Researcher: The target is the Activator of Hsp90 ATPase homologue 1/2-like C-terminal domain-containing protein from Candidatus Lokiarchaeota archaeon.

Target sequence: MPKIAGNIKIETNPEKIYNILTDGEQTVKWNPIVNEITVLEEHKYLLKSTIGDMTINKIESVKDVYIKWRMEQSDLHSMGYILEEKLPISKVELWVEFEDKKFKKQFKEAANLTLEGLKKYIDYIEAGGNILEYKKQ

Starting nanobody, numbered sequentially along the chain: QVQLVESGGGLVQAGDSLRLSCAASGRTSDIEGIGWFRQAPGKERERVASIKKADGPTDYADSVKGRFTISRDNAKRTLYLQMNTLKPEDTAVYYCAALRKYGTYYWGQGTQVTVSS

This is the structural model for those sequences.
Amino acid sequence: MPKIAGNIKIETNPEKIYNILTDGEQTVKWNPIVNEITVLEEHKYLLKSTIGDMTINKIESVKDVYIKWRMEQSDLHSMGYILEEKLPISKVELWVEFEDKKFKKQFKEAANLTLEGLKKYIDYIEAGGNILEYKKQ
Amino acid sequence: QVQLVESGGGLVQAGDSLRLSCAASGRTSDIEGIGWFRQAPGKERERVASIKKADGPTDYADSVKGRFTISRDNAKRTLYLQMNTLKPEDTAVYYCAALRKYGTYYWGQGTQVTVSS
Repeated sequence: MPKIAGNIKIETNPEKIYNILTDGEQTVKWNPIVNEITVLEEHKYLLKSTIGDMTINKIESVKDVYIKWRMEQSDLHSMGYILEEKLPISKVELWVEFEDKKFKKQFKEAANLTLEGLKKYIDYIEAGGNILEYKKQ
Repeated sequence: QVQLVESGGGLVQAGDSLRLSCAASGRTSDIEGIGWFRQAPGKERERVASIKKADGPTDYADSVKGRFTISRDNAKRTLYLQMNTLKPEDTAVYYCAALRKYGTYYWGQGTQVTVSS
């Protein structure tokens, strides 16, 4: 099964990153590829996104370290975040596993946009920004 | 693929020591890290201690620093967790886990550690 990964450095601790990433409802606020989100159950969501509609479900997590999502009704199979503390920054890796390798370039680009969106959101919060006024780009 | 089997759990009293072992079998050539994790009832699974790459740094949760020591014996393909000065809050199922490139964790079955006051 084809896989890709990207990474980014964010000037904060892993706990803050983890809390944002595990709050699925918050995703639409910061993730530029997510247009709409509907809560289906705790930890399970319907996403409308630039790379297709899908159901996502958090299936594994380790506090402040690791989160894995399973996707349904998509060529995306699974994805996850790995957090590494390298004070004063955290390294965030986003990996994606998918069915058809023809989507490799598209999914790599979406992963990079996701990571950039996450960094912009967190940088805004760390600078004292009001999350109710945040507008993603 | 790698298989991980934990052992050494049990019931002990606060202040006791316990050593957990994790036997690894199968292919390990693509493992980027290995460590001990734990999950208490009603809580999220958390990292206890880990070793990144063969000669990489060790990392410990703040709650266990100075009390727990992770080590490994590459010849025996075994990971250890020495747990000293155990506290009731250390009660959990302890898991050995290995991380491959691109985010696949392989988990052992877990071993129960119960610390009574």

Modeller: All structures and binding effects here are computed predictions, not measurements.

Researcher: The binder's Lys52, in CDR2, rests against the target's Glu84 and forms a salt bridge with it. Is the Lys52 to Asn variant predicted to bind more tightly than the starting design?

Modeller: No, less tightly. Asn52 only grazes Glu84. Being shorter and neutral, it cannot replace the salt bridge, which probably explains the loss.

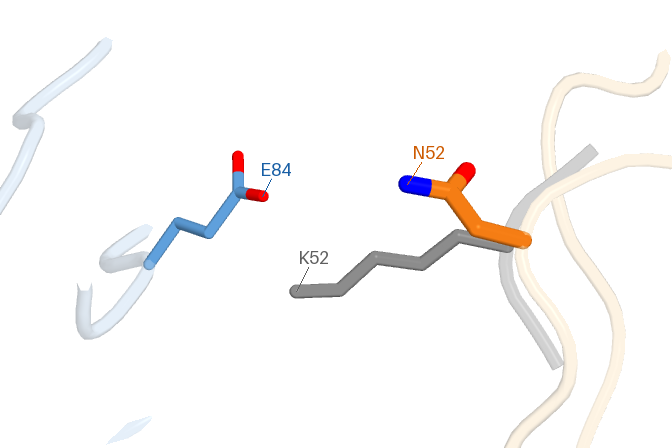
Lys52 to Asn beside the target's Glu84, with the old side chain in gray, the new one in orange and target residues in blue. Only one of the repeated predictions is pictured each time, with dashes for its possible hydrogen bonds; the discussion ignores those that don't recur across predictions.

Researcher: In the binder's CDR3, Tyr102 lies against the target's Lys3 and Ala5. Does Tyr102 to Gly improve the predicted affinity?

Modeller: No, it drops. Gly102 makes a backbone hydrogen bond to Lys3, but in this setting that apparently doesn't make up for the ring's packing. Tyrosine stays.

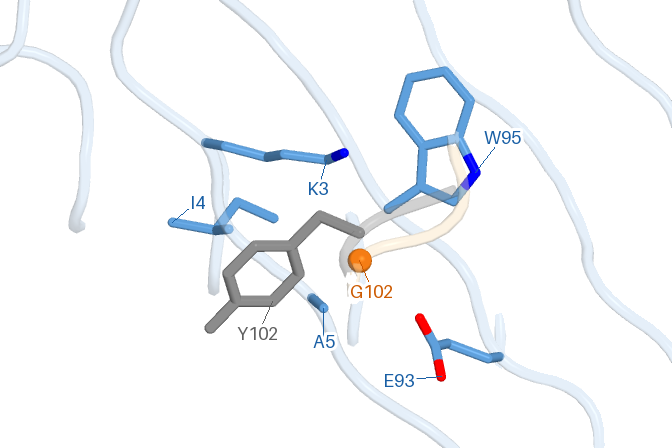
Tyr102 to Gly, with the target's Lys3, Ala5 and Trp95.

Researcher: Take the binder's Lys52 again, paired with the target's Glu84. Is the design predicted to be a worse binder after Lys52 to Leu?

Modeller: Yes, far worse. No reliable binding arrangement emerges, so there are no new contacts to describe. A hydrocarbon side chain presumably offers a carboxylate little in place of a positive charge.

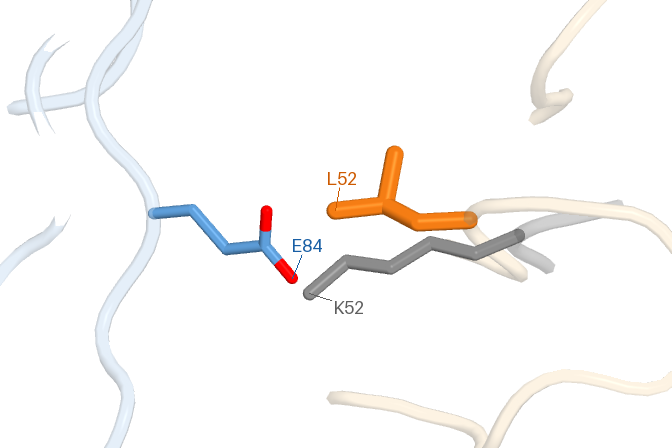
Lys52 to Leu, with the target's Glu84.

Researcher: With Lys52 to Val replacing that same partner of Glu84, is binding expected to be tighter?

Modeller: No, much weaker, and again the binder's placement is uncertain. Valine is short, branched and nonpolar, so it likely shares leucine's inability to complement the acid.

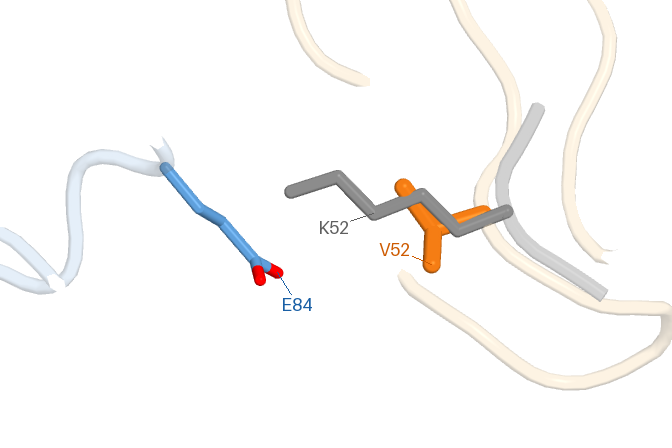
Lys52 to Val, with the target's Glu84.

Researcher: Does Lys52 to Arg, also at the bridge to Glu84, raise the computed affinity?

Modeller: No, it holds about steady. Arg52 keeps both the packing and the salt bridge, while coming near the target's positively charged Lys86. A long, positive side chain seems to be what matters. With nothing gained, lysine is kept.

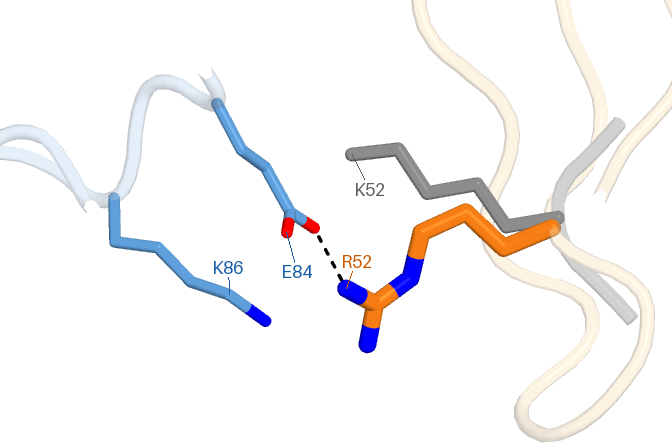
Lys52 to Arg, with the target's Glu84 and Lys86.

Researcher: And if the lysine facing Glu84 is changed by Lys52 to His, is the modelled binding worse?

Modeller: Yes, it is worse. His52 has no lasting contact with the target, although the binder's Thr104 now packs against the target's Tyr66, Lys68 and Trp95. Histidine is shorter and mostly uncharged at neutral pH, and those added contacts apparently cannot replace the bridge.

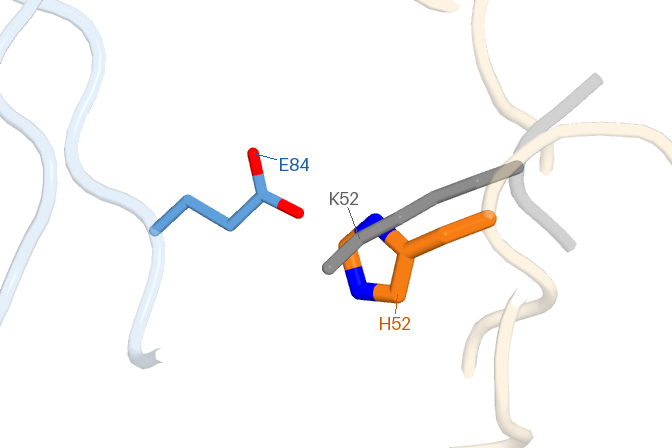
Lys52 to His, with the target's Glu84.

Researcher: The backbone of the binder's Gly103, in CDR3, hydrogen-bonds to the target's Tyr66. Is the Gly103 to Arg variant predicted to bind more tightly?

Modeller: No, less tightly. Arg103 lies against the target's Ile82 and Trp95, but the bond to Tyr66 is gone. The binder's Trp107 gains contact with Tyr66, while its Tyr102 loses the target's Ala5. Making room for a large side chain may displace the loop.

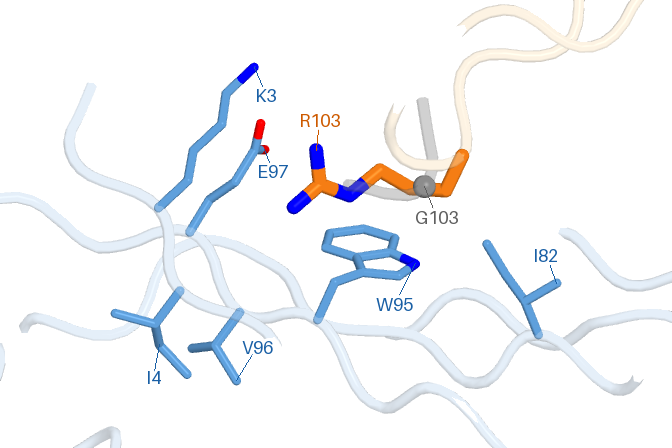
Gly103 to Arg, with target residues including Lys3, Ile82, Trp95 and Glu97.

Researcher: Does Gly103 to Met, at that same link to Tyr66, improve the expected affinity?

Modeller: No, it falls. Met103 merely brushes the target's Lys3, Ile82 and Trp95, and the hydrogen bond is lost. Since methionine is neutral, bulk looks a likelier problem here than charge.

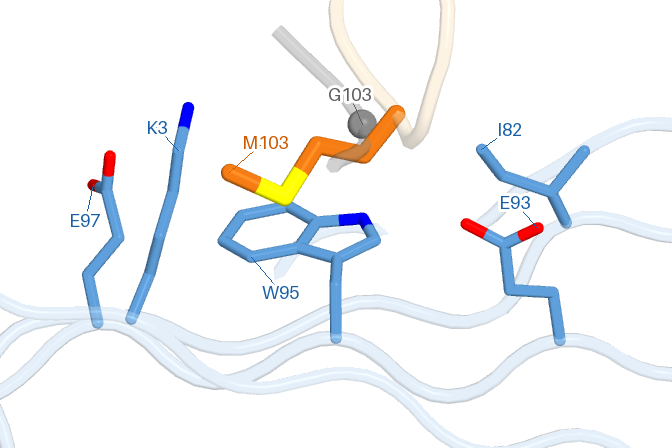
Gly103 to Met, with target residues including Lys3, Ile82 and Trp95.

Researcher: The binder's Glu32, in CDR1, has no persistent contact with the target. Is predicted binding worse after Glu32 to Arg?

Modeller: No, it is better. Arg32 forms a salt bridge with the target's Glu93. Reversing the charge probably turns an unused position into a partner for that acid. This becomes the best design so far, and Arg32 is carried forward.

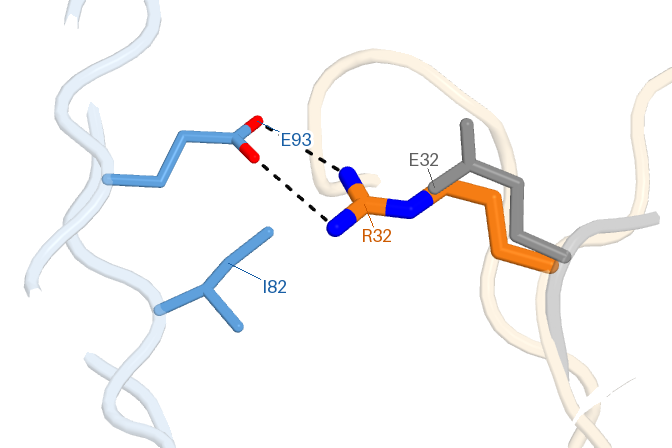
Glu32 to Arg, with the target's Ile82 and Glu93.

Researcher: On that design, the binder's Gly103 still bonds to the target's Tyr66. Does the Gly103 to Leu variant bind more tightly in the predictions?

Modeller: No, far less tightly, and the complex has no dependable modelled arrangement. I infer that a bulky, branched side chain fits poorly where the backbone comes so close to the target.

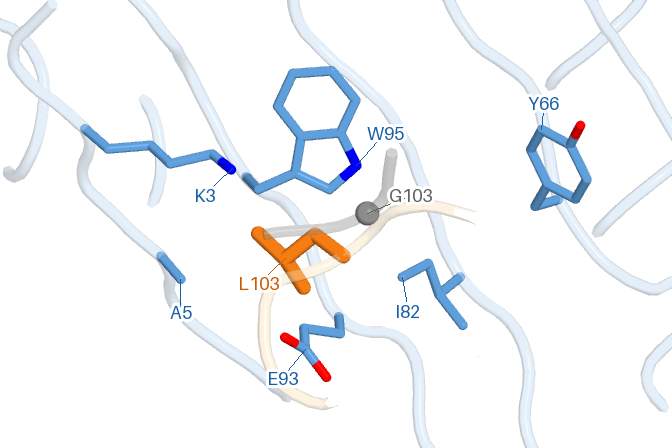
Gly103 to Leu, with target residues including Tyr66, Ile82 and Trp95.

Researcher: The binder's Arg100, in CDR3, sits near the target's Lys3, which is also positive. Does Arg100 to Thr improve the predicted affinity?

Modeller: Yes, it improves. Thr100 makes no stable contact itself, but two backbone hydrogen bonds appear, from the binder's Tyr102 to the target's Lys3 and from its Gly103 to the target's Trp95. Removing the repulsion plausibly lets the loop settle. Thr100 joins Arg32 in the best design so far.

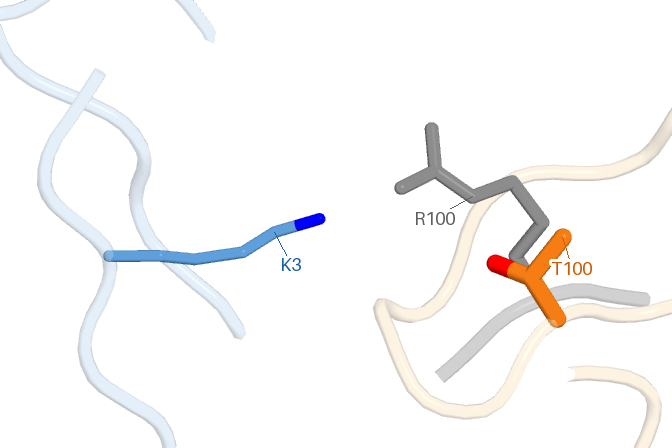
Arg100 to Thr, with the target's Lys3.

Researcher: The binder's Gly103 now makes backbone bonds to the target's Tyr66 and Trp95. Is Gly103 to Ala expected to make it a worse binder?

Modeller: No, it binds about the same. Ala103 trades those bonds for a backbone bond to the target's Lys3 and packing against Trp95. The binder's Thr104 also bonds to Lys3, but its Tyr102 stops packing there, its Trp107 loses a hydrogen bond to the target's Glu60, and its Arg32 nears the target's positive Lys91. A methyl group seems small enough for gains and losses to balance. Glycine stays.

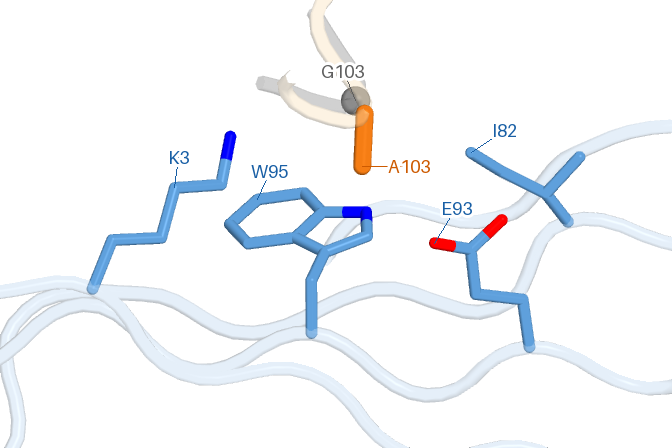
Gly103 to Ala, with the target's Lys3, Ile82, Glu93 and Trp95.

Researcher: The binder's Tyr105, in CDR3, packs against the target's Tyr66. Is the Tyr105 to Ile variant computed to bind more tightly than the best design so far?

Modeller: No, much less tightly. Ile105 still touches Tyr66, but the binder's Gly103 loses its bond to the target's Trp95. A flat aromatic ring may suit Tyr66 and support the loop better than a branched chain, though the contacts don't fully explain so large a drop.

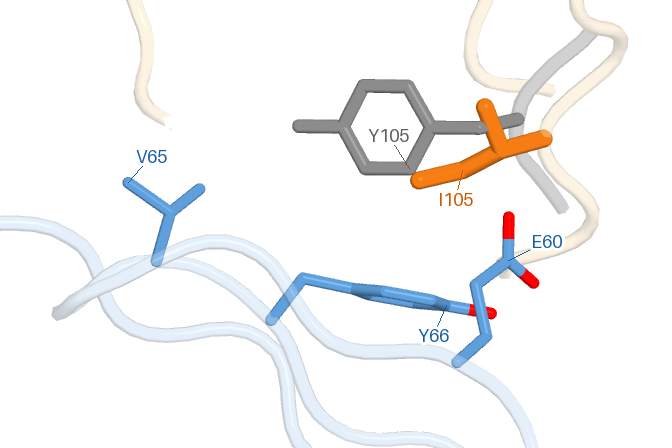
Tyr105 to Ile, with the target's Glu60, Val65 and Tyr66.

Researcher: With Arg32 and Thr100 in place, the binder's Tyr102 packs against the target's Lys3 and bonds to it through the backbone. Does Tyr102 to Gly improve the predicted affinity here?

Modeller: Yes, it improves, although the same substitution hurt the starting design. Gly102 keeps the backbone bond. The ring had already lost touch with the target's Ala5, so it perhaps contributed less, and glycine's flexibility may help the loop fit. Either earlier substitution, or both, could account for the reversal. Gly102 is carried forward.

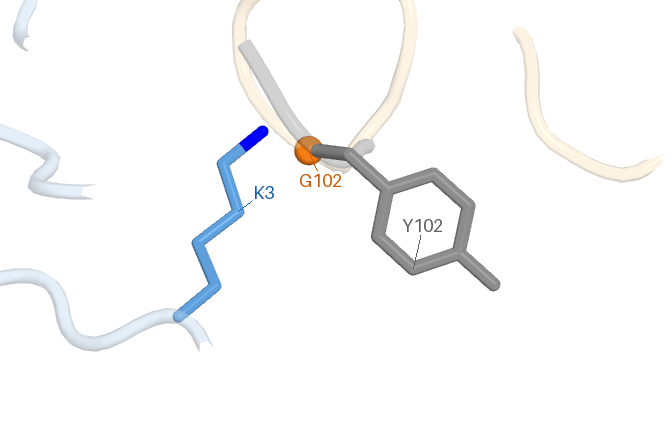
Tyr102 to Gly, with the target's Lys3.

Researcher: The binder's Arg32 forms a salt bridge with the target's Glu93. Is predicted binding worse after Arg32 to Lys?

Modeller: Yes, far worse. Lys32 still bridges to Glu93, yet the bond between the binder's Gly103 and the target's Trp95 disappears. Charge alone seems insufficient. Arginine's reach and broad hydrogen-bonding group may matter, but the contacts leave the size of the loss unexplained.

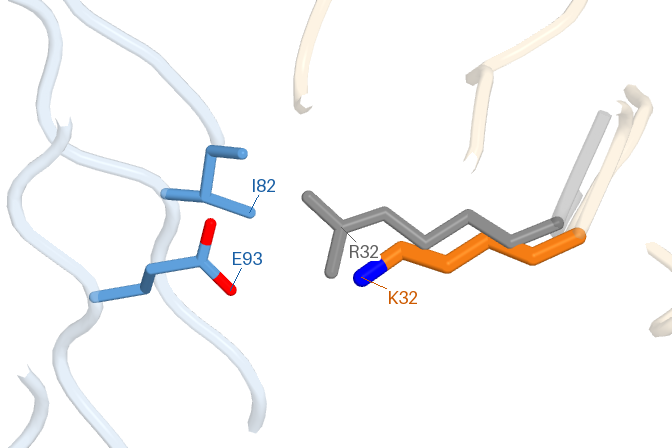
Arg32 to Lys, with the target's Ile82 and Glu93.

Researcher: The binder's Ala54, in CDR2, makes no consistent contact with the target. Is the Ala54 to Glu variant predicted to bind more tightly?

Modeller: No, about as tightly. Glu54 finds no partner either, so its charge probably sits too far from the target to matter. Alanine is kept.

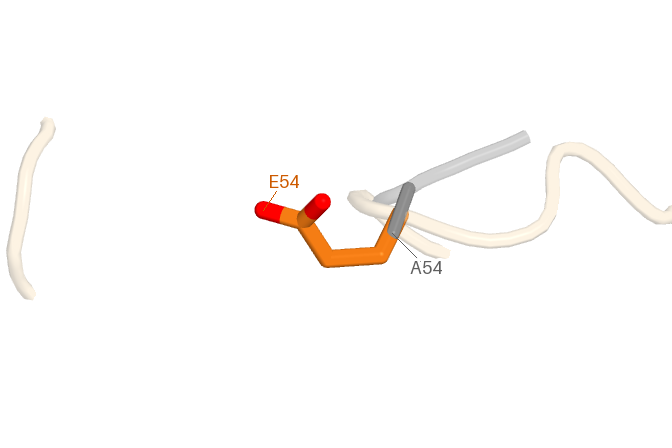
Ala54 to Glu, with no target residue near enough to be drawn.

Researcher: Which design is best overall?

Modeller: The one combining Glu32 to Arg, Arg100 to Thr and Tyr102 to Gly. It is predicted to bind far better than the start, with a confidently modelled interface.

Final sequence: QVQLVESGGGLVQAGDSLRLSCAASGRTSDIRGIGWFRQAPGKERERVASIKKADGPTDYADSVKGRFTISRDNAKRTLYLQMNTLKPEDTAVYYCAALTKGGTYYWGQGTQVTVSS

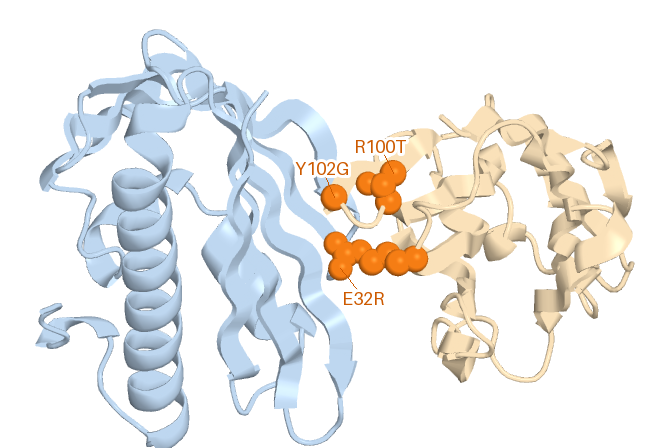
The final complex, with the target in pale blue, the binder in pale orange and side chains that differ from the start as orange spheres.

Researcher: What does this target want from a binder?

Modeller: The predictions favor positive partners for two acids on its strands: arginine specifically at binder position 32 for Glu93, and lysine or arginine at 52 for Glu84.

In CDR3, they favor neutral threonine over arginine at 100, near the target's Lys3, and glycine or alanine at 103, beside the target's Tyr66 and Trp95. They also favor keeping the binder's Tyr105 against Tyr66. Glycine at 102 helps in the design carrying Arg32 and Thr100, so that choice depends on context.

Other modelled contacts went untested by substitution. The binder's Leu99 and Thr104 pack against the target's Ile82 and Trp95, respectively. In the framework, Phe37 and Trp107 cover the target's Val62, and Arg47 meets its Val65, while Glu44, Arg45 and Trp107 hydrogen-bond to the target's Tyr18, Lys63 and Glu60, in that order.

The predictions argue against uncharged residues at 52, bulk at 103, and assuming that a similar side chain will serve merely because it keeps the same contact.